# Designing a nanobody against a Geothrix monooxygenase family protein

The site on this antibiotic biosynthesis monooxygenase family protein from Geothrix poses a problem of mixed chemistry. Its helices present arginines and a lysine close to leucines and a proline, while a neighboring strand offers backbone hydrogen bonds. A binder must cover nonpolar surface without stranding polar groups. All structures and outcomes here are computed predictions, and none comes from an assay.

Target sequence: MSDVFLDPSREPGLYFLHDCFVVPEADRAAFTDRMEQNLAFIRTLPGFRGHLVLEQRDGASTFNLVTLAAWASREAYGDAGRQVRTHYQRLGFDLPAALKRWGVEMVRGTYQARRPQDFPAV

Starting nanobody (VHH): DVQLVESGGGVVQPGGSLRLSCVASGYNISYNSNGWYRQAPGKEREKVAHIQLSSITNYADSAKGRFTISRDESKNTVYLQMNSLRPEDTAAYYCRANDFFADDGYWGQGTLVTVSS

Structure prediction before any mutation:
């Protein structure tokens, strides 16, 4: 029985998309609705391995909402990204315009798990 | 076809300024993250500055306070304003774009910056 959601030691090819947001209160519902629709789409794509949405409860971070999505590989992430682009085009959804309209700030990064052999000895 | 064309390089004395431009064609810079990299002779290419979709910027320690990345969406152009230039800033400067959706990367041909007395 496994209760590990994601285990990079068992799946070293996992490729992570990490988004950090500052979401103003006034437009949080609209932003969240779009985010949930996008999640529903990406869950159907090959290589999707999981998604976390994390909300700030307290602390020093300027970001009040953070997401993490995992893909089986860099290739799966790239293929999914191209499908998301087509999906936005089909919907007529303009993300830069929406972020400006909602006053949302966004930082996106991609990551892979740090492996012990990639570190110099301390 | 995606194409990035840099310009604005040249020879300048220490303490001088230059503004580099990167004109993009074949894609919309409003959707993409954009950056400037540099490579001095015999060294690895290094990131200098980066601008995110929502205009959040990041700078290498060596560039902070002296360099400013910006963009003009109406001209599909990314800029690097370089002030207080030093001899160690001498390098070929490259424009980089990453596709927001797939993170596919594109490079320009480079523009040479020489800082010397």

Numbering is sequential along each chain and follows no antibody scheme. Substitutions are always in the binder, and the residues they contact are the target's. Each step is compared with the baseline, the best design so far.

Step 1. The substitutions are S to K at position 30, F to Y at 101 and D to G at 103. S30, in CDR1, grazes target P96. In CDR3, F101 lies against G81, V84, R85 and Y88, and D103 hydrogen-bonds to R74 and T110. The variant is about level by the score, and the baseline stands. K30 gains a salt bridge with D94 and Y101 keeps the ring's contacts, but the T110 bond and binder Y31's backbone bonds to the target disappear. Gains and losses may cancel.

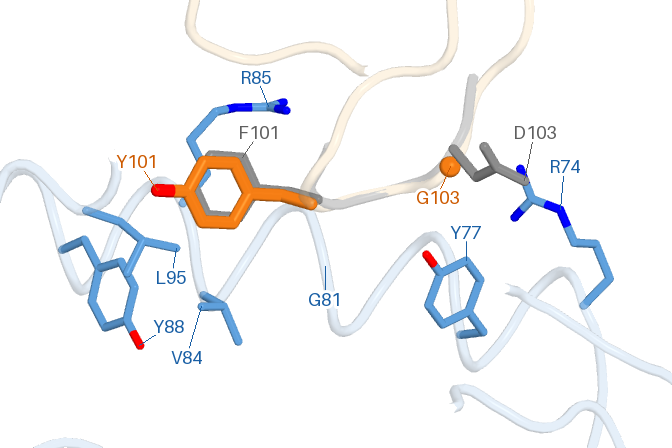
F to Y at 101 and D to G at 103 near target R74, R85 and Y88, with old side chains gray, new ones orange and target residues blue. Each close-up shows one of several predicted models, with close polar atoms joined by dashes; only those that persist from model to model count as bonds in the text.

Step 2. F to H at position 100 accompanies A to D at 102. F100 contacts target L95, M106 and R108, while A102 rests against G78 and R82. The pair is predicted to destabilize the complex greatly, leaving no reliable placement. Polar histidine may suit the leucine and methionine poorly, though either substitution could be responsible.

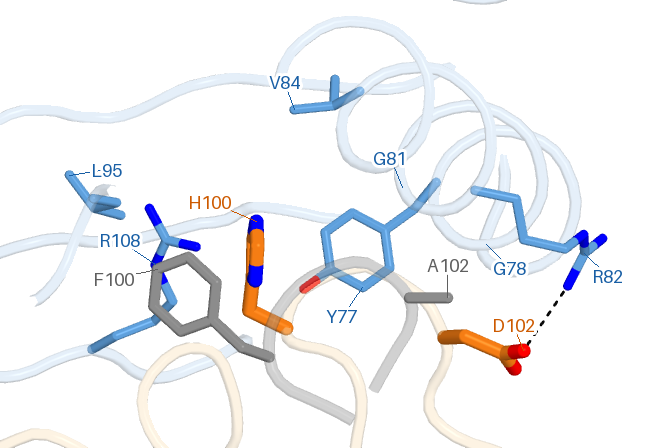
F to H at 100 and A to D at 102, with target R82, L95 and R108.

Step 3. Y to I at position 31 joins D to L at 103 and D to G at 104. Y31 touches target L95 and P96, D103 bonds to R74 and T110, and D104 forms salt bridges with R74 and R82. The variant is far less likely to bind, by the model, and its position is uncertain. Removing two acids near arginines, along with tyrosine's hydrogen bonds, plausibly costs too much.

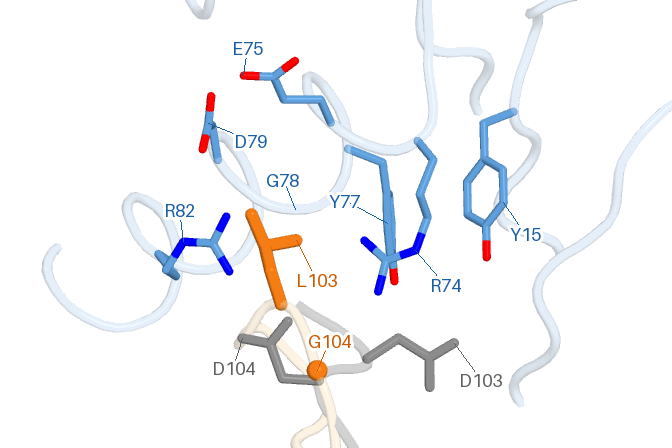
D to L at 103 and D to G at 104, laid onto the baseline's pose near target R74 and R82.

Step 4. The changes are L to I at position 53, in CDR2, and D to N at 104. L53 covers target L95, P96 and L99, and D104 pairs with R74 and R82. The result is inferior by the score. I53 reaches only P96, and neutral N104 has no lasting partner. Binder D103 picks up a salt bridge with R74, apparently too little to compensate.

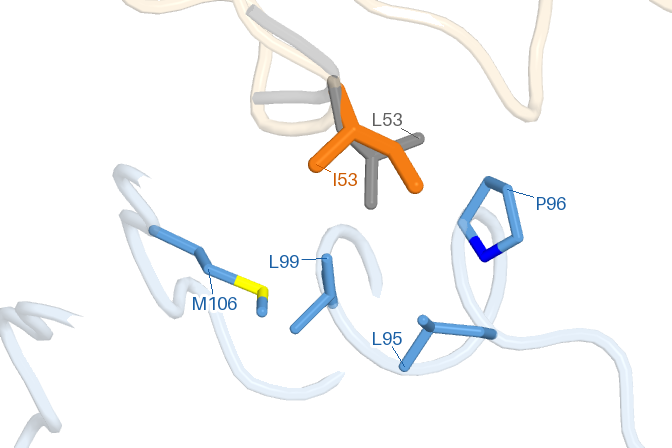
L to I at 53, with target L95, P96 and L99.

Step 5. Q to E at position 52 is combined with F to Y at 101 and D to G at 103. Q52 hydrogen-bonds to the backbone of target R108, F101 lies along G81, V84, R85 and Y88, and D103 bonds to R74 and T110. The set is predicted to stabilize the complex and becomes the baseline. E52 touches V107, Y101 keeps the helix contacts, and G103 retains the backbone bond to R74. Binder Y31 now bonds to D94. Comparison with step 1 suggests that E52 helps, perhaps through its charge near R108, or that K30 was a burden.

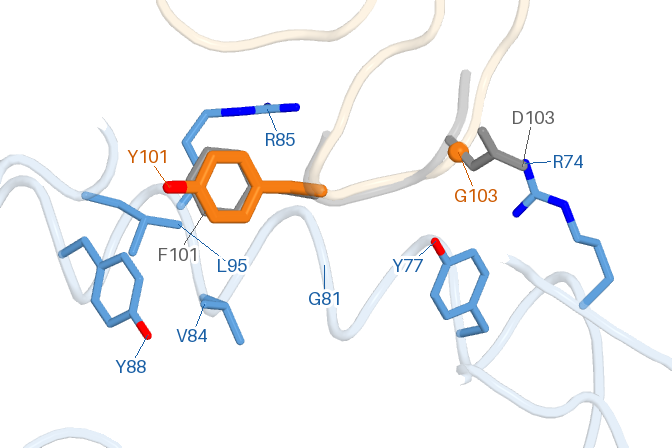
F to Y at 101 and D to G at 103, with target R74, V84 and Y88.

Step 6. Next come Y to N at position 31, L to F at 53 and D to N at 99. Y31 contacts target D94 and P96, L53 covers L95, P96 and L99, and D99 pairs with R85. The variant is far inferior by the score, with no dependable arrangement of the chains. A lost ring, a lost charge and crowding at 53 are all possible causes.

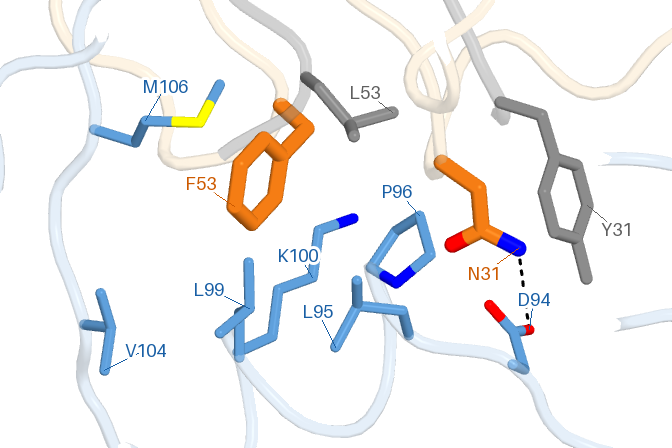
L to F at 53 and Y to N at 31, with target D94, P96 and L99.

Step 7. CDR3 receives F to I at position 100, Y to L at 101 and D to E at 104. The two rings cover target residues including L95, M106, V84 and Y88, while D104 pairs with R74 and R82. A large destabilization is predicted, and the model cannot settle on a complex. Aliphatic side chains may fail to fill the space of the rings, although the longer acid could also contribute.

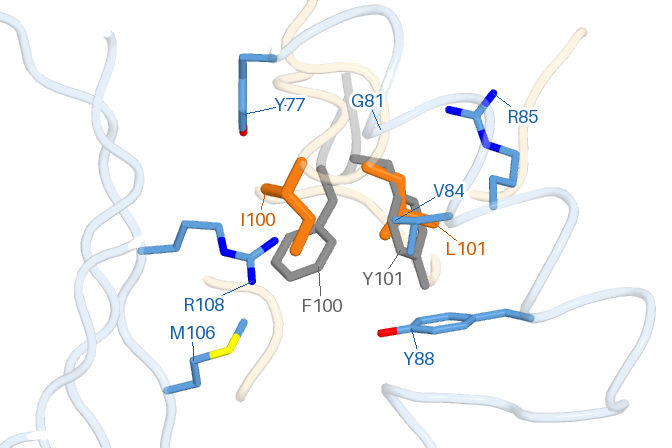
Y to L at 101 and F to I at 100, with target V84, Y88 and M106.

Step 8. S to F at position 30 is paired with S to H at 54. S30 brushes target P96, and S54 lies against E105 and M106, bonding to the latter's backbone. This design is less likely to bind, by the model. F30 reaches K100, and H54 bonds to the backbones of K100 and V104, but the M106 bond goes, as does binder F100's packing against R108. The added bulk may shift the binder along the strand.

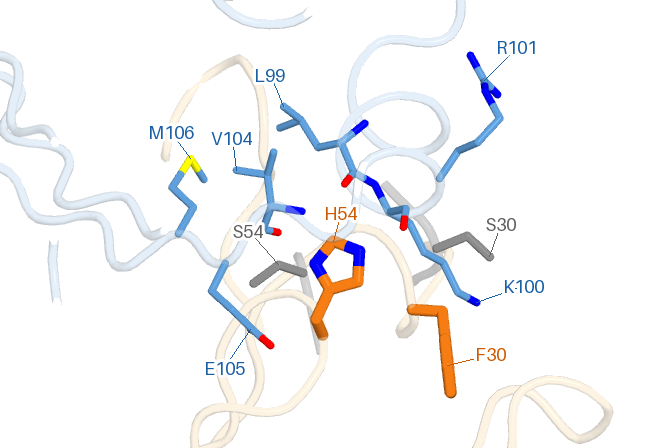
S to H at 54 and S to F at 30, with target K100, V104 and M106.

Step 9. The substitutions are Y to M at position 31 and S to Q at 54. Y31 hydrogen-bonds to target D94, and S54 to the M106 backbone. Together they are predicted to destabilize the complex. M31 touches P96 and A97, Q54 bonds to the K100 backbone, and both original bonds are lost. As in step 8, a longer residue at 54 forgoes M106, suggesting that a short one fits better.

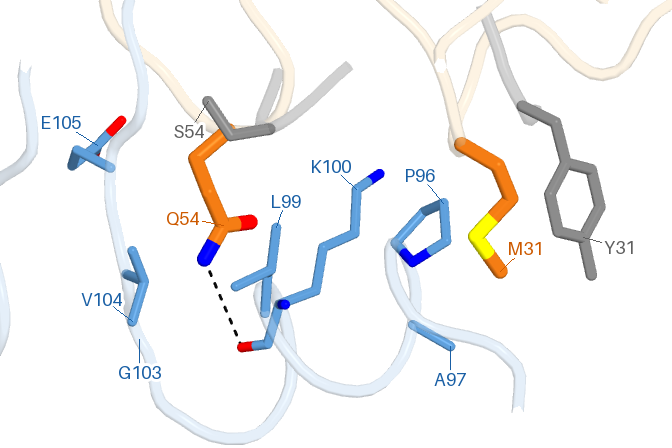
S to Q at 54 and Y to M at 31, with target P96, A97 and K100.

Step 10. Y to W at position 101 comes with G to V at 103. Y101 lies along target G81, V84, R85 and Y88, and G103 bonds to R74 through its backbone. By the score the variant is far inferior, and no trustworthy pose emerges. Tryptophan may crowd the helix, or branched valine may restrict the loop's backbone.

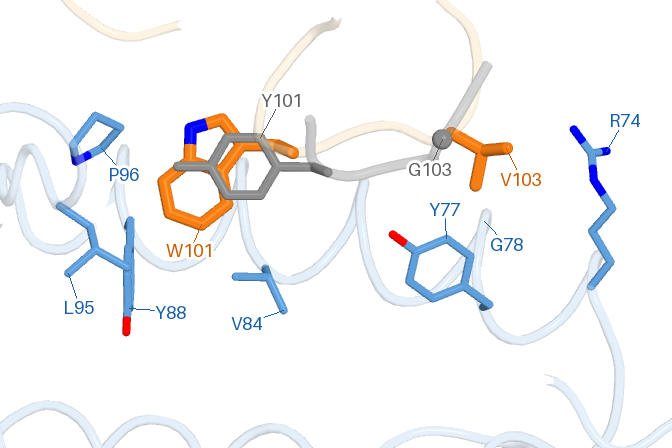
Y to W at 101 and G to V at 103, with target R74, V84 and Y88.

Step 11. This step makes L to F at position 53, I to T at 56 and Y to A at 101. L53 covers target L95, P96 and L99, I56 touches E105, and Y101 spans G81 to Y88. Binding becomes far less likely, by the model, which cannot place the nanobody reliably. Alanine presumably leaves the helix uncovered, but F53, also present in step 6, is another suspect.

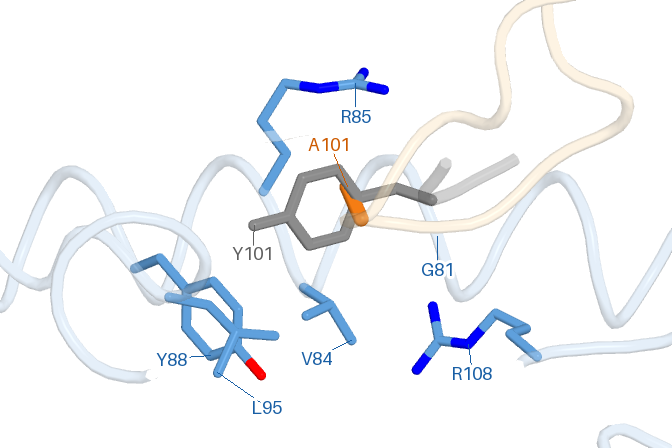
Y to A at 101, with target V84, R85 and Y88.

Step 12. I to V at position 56 accompanies A to D at 102. I56 touches target E105, while A102 rests against G78 and R82 and bonds to R74 through its backbone. The pair is superior by the score and is carried forward. V56 contacts V107 as well as E105, and D102 adds a salt bridge with R82 to alanine's contacts. Charge pairing is a likely reason, though V56 may share the credit. In hindsight, H100 looks the likelier problem in step 2.

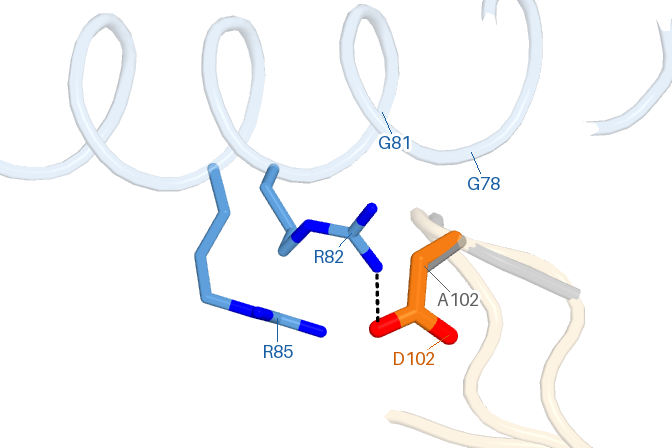
A to D at 102, with target G78, R82 and R85.

Step 13. The changes are N to L at position 32 and S to T at 54. N32 has no persistent target partner, and S54 touches E105 and bonds to the M106 backbone. The variant is more likely to bind, by the model, and becomes the baseline. T54 preserves the M106 bond, while L32 remains out of contact. Binder E52 bonds to the R108 backbone, and framework E73 pairs with K100, although binder R71 also nears that lysine. The contacts do not clearly explain the gain.

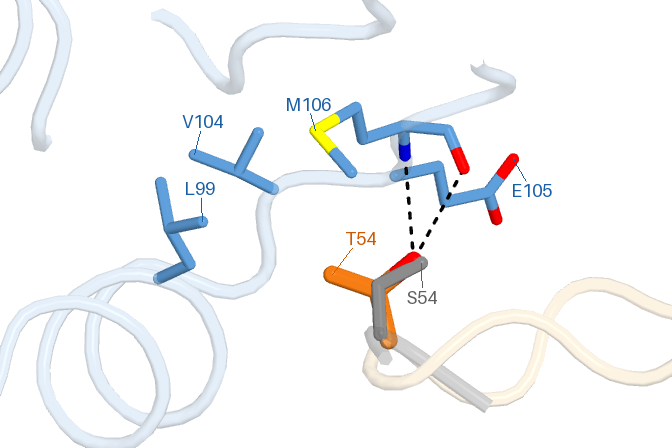
S to T at 54, with target E105 and M106.

Step 14. S to Y at position 30 joins D to R at 102. S30 skims target P96 and K100, and D102 now pairs with both R82 and R85. The complex is predicted to be greatly destabilized. Y30 meets A97 and K100, but R102 sets a positive charge beside R82, and binder D104 loses its bridge to that arginine. Repulsion is the probable cause.

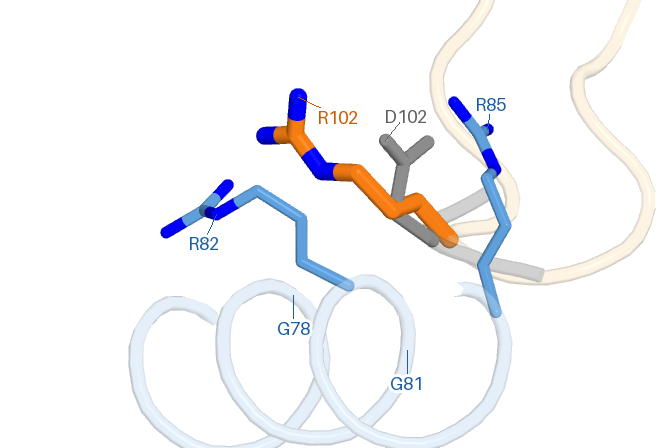
D to R at 102, with target R82 and R85.

Step 15. Three neighbors change: F to W at position 100, Y to H at 101 and D to K at 102. F100 contacts target L95, P96, L99, M106 and R108, Y101 covers the helix around V84, and D102 pairs with R82 and R85. The outcome is far inferior by the score, without a credible bound structure. Lysine probably repels the arginines, and the altered rings may compound the problem.

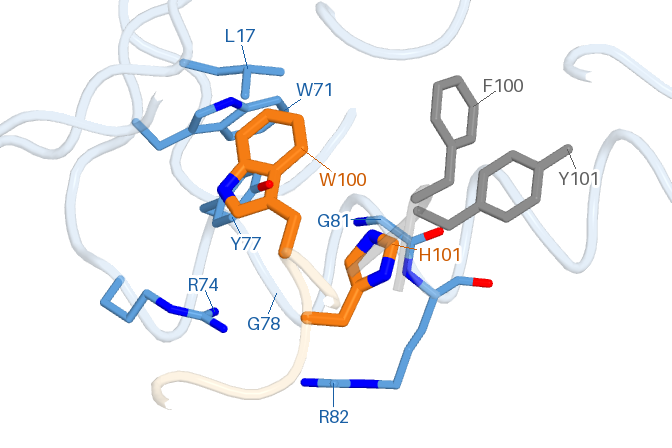
F to W at 100 and Y to H at 101, laid onto the baseline's pose near target Y77, G81 and R82.

Step 16. D to Y at position 99 is combined with D to R at 102. Both aspartates pair with target R85, and D102 also with R82. This variant is much less likely to bind, by the model, and its placement is unresolved. Removing both partners of R85 while adding positive charge plausibly explains the loss.

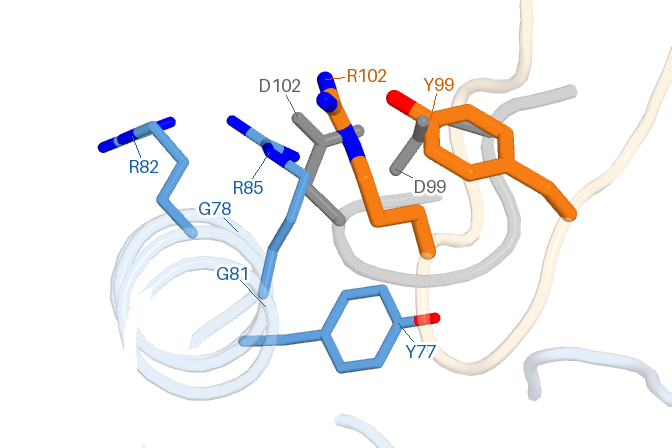
D to R at 102 and D to Y at 99, with target R82 and R85.

Step 17. The substitutions are Y to K at position 27, L to H at 53 and Y to W at 101. Y27 hydrogen-bonds to target R85, L53 touches P96, and Y101 contacts G81, V84, R85, Y88 and P96. The set is predicted to destabilize the complex. H53 adds M106, and W101 trades G81 for L95, so tryptophan can be accommodated here. K27, however, sits near R85, and binder D99 loses its bridge to that residue, again suggesting repulsion.

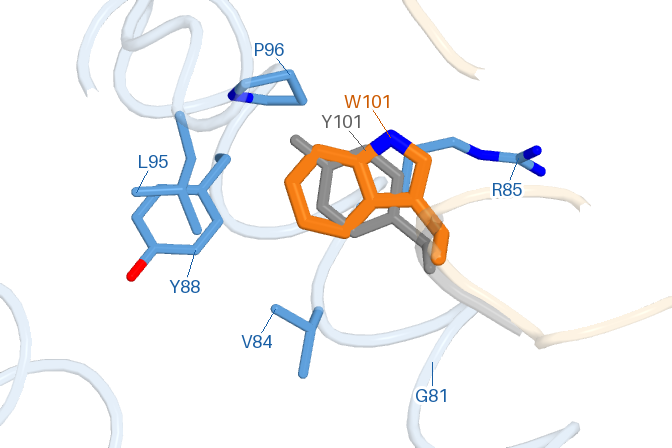
Y to W at 101, with target V84, Y88 and L95.

The best design overall comes from step 13 and carries the substitutions of steps 5, 12 and 13. It is far superior to the start by the score, with a confidently predicted interface.

Final sequence: DVQLVESGGGVVQPGGSLRLSCVASGYNISYLSNGWYRQAPGKEREKVAHIELTSVTNYADSAKGRFTISRDESKNTVYLQMNSLRPEDTAAYYCRANDFYDGDGYWGQGTLVTVSS

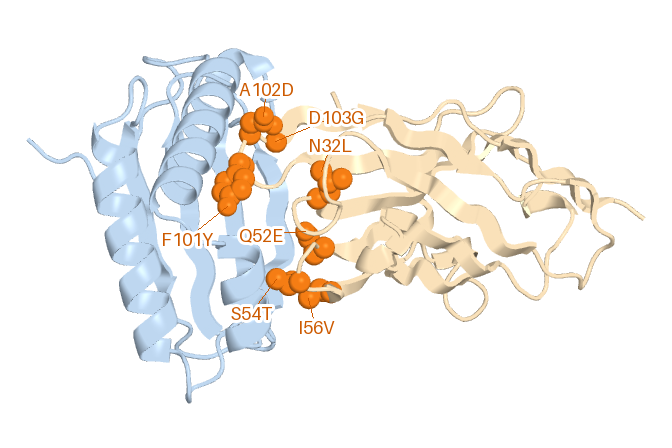
The whole final complex, with the target pale blue, the binder pale orange and side chains that differ from the start as orange spheres.

The predictions favor a binder with an aromatic center and acidic flanks. In CDR3, F100 covers target L95, P96, L99, M106 and R108, while tyrosine or phenylalanine at 101 lies along the helix from G81 to Y88. Aspartates at 99, 102 and 104 answer target R74, R82 and R85, and glycine suffices at 103.

In CDR2, the predictions favor serine or threonine at 54 to bond with the target's M106 backbone, with E52 and V56 against the strand and L53 against P96. In CDR1, Y27 and Y31 supply hydrogen bonds to target R85 and D94.

The changes to avoid appear to be positive charge at 27 or 102, loss of the acids at 99 or 104, long side chains at 54, and replacement of Y31, L53 or F100. Because substitutions always come in groups, each of these preferences remains an inference.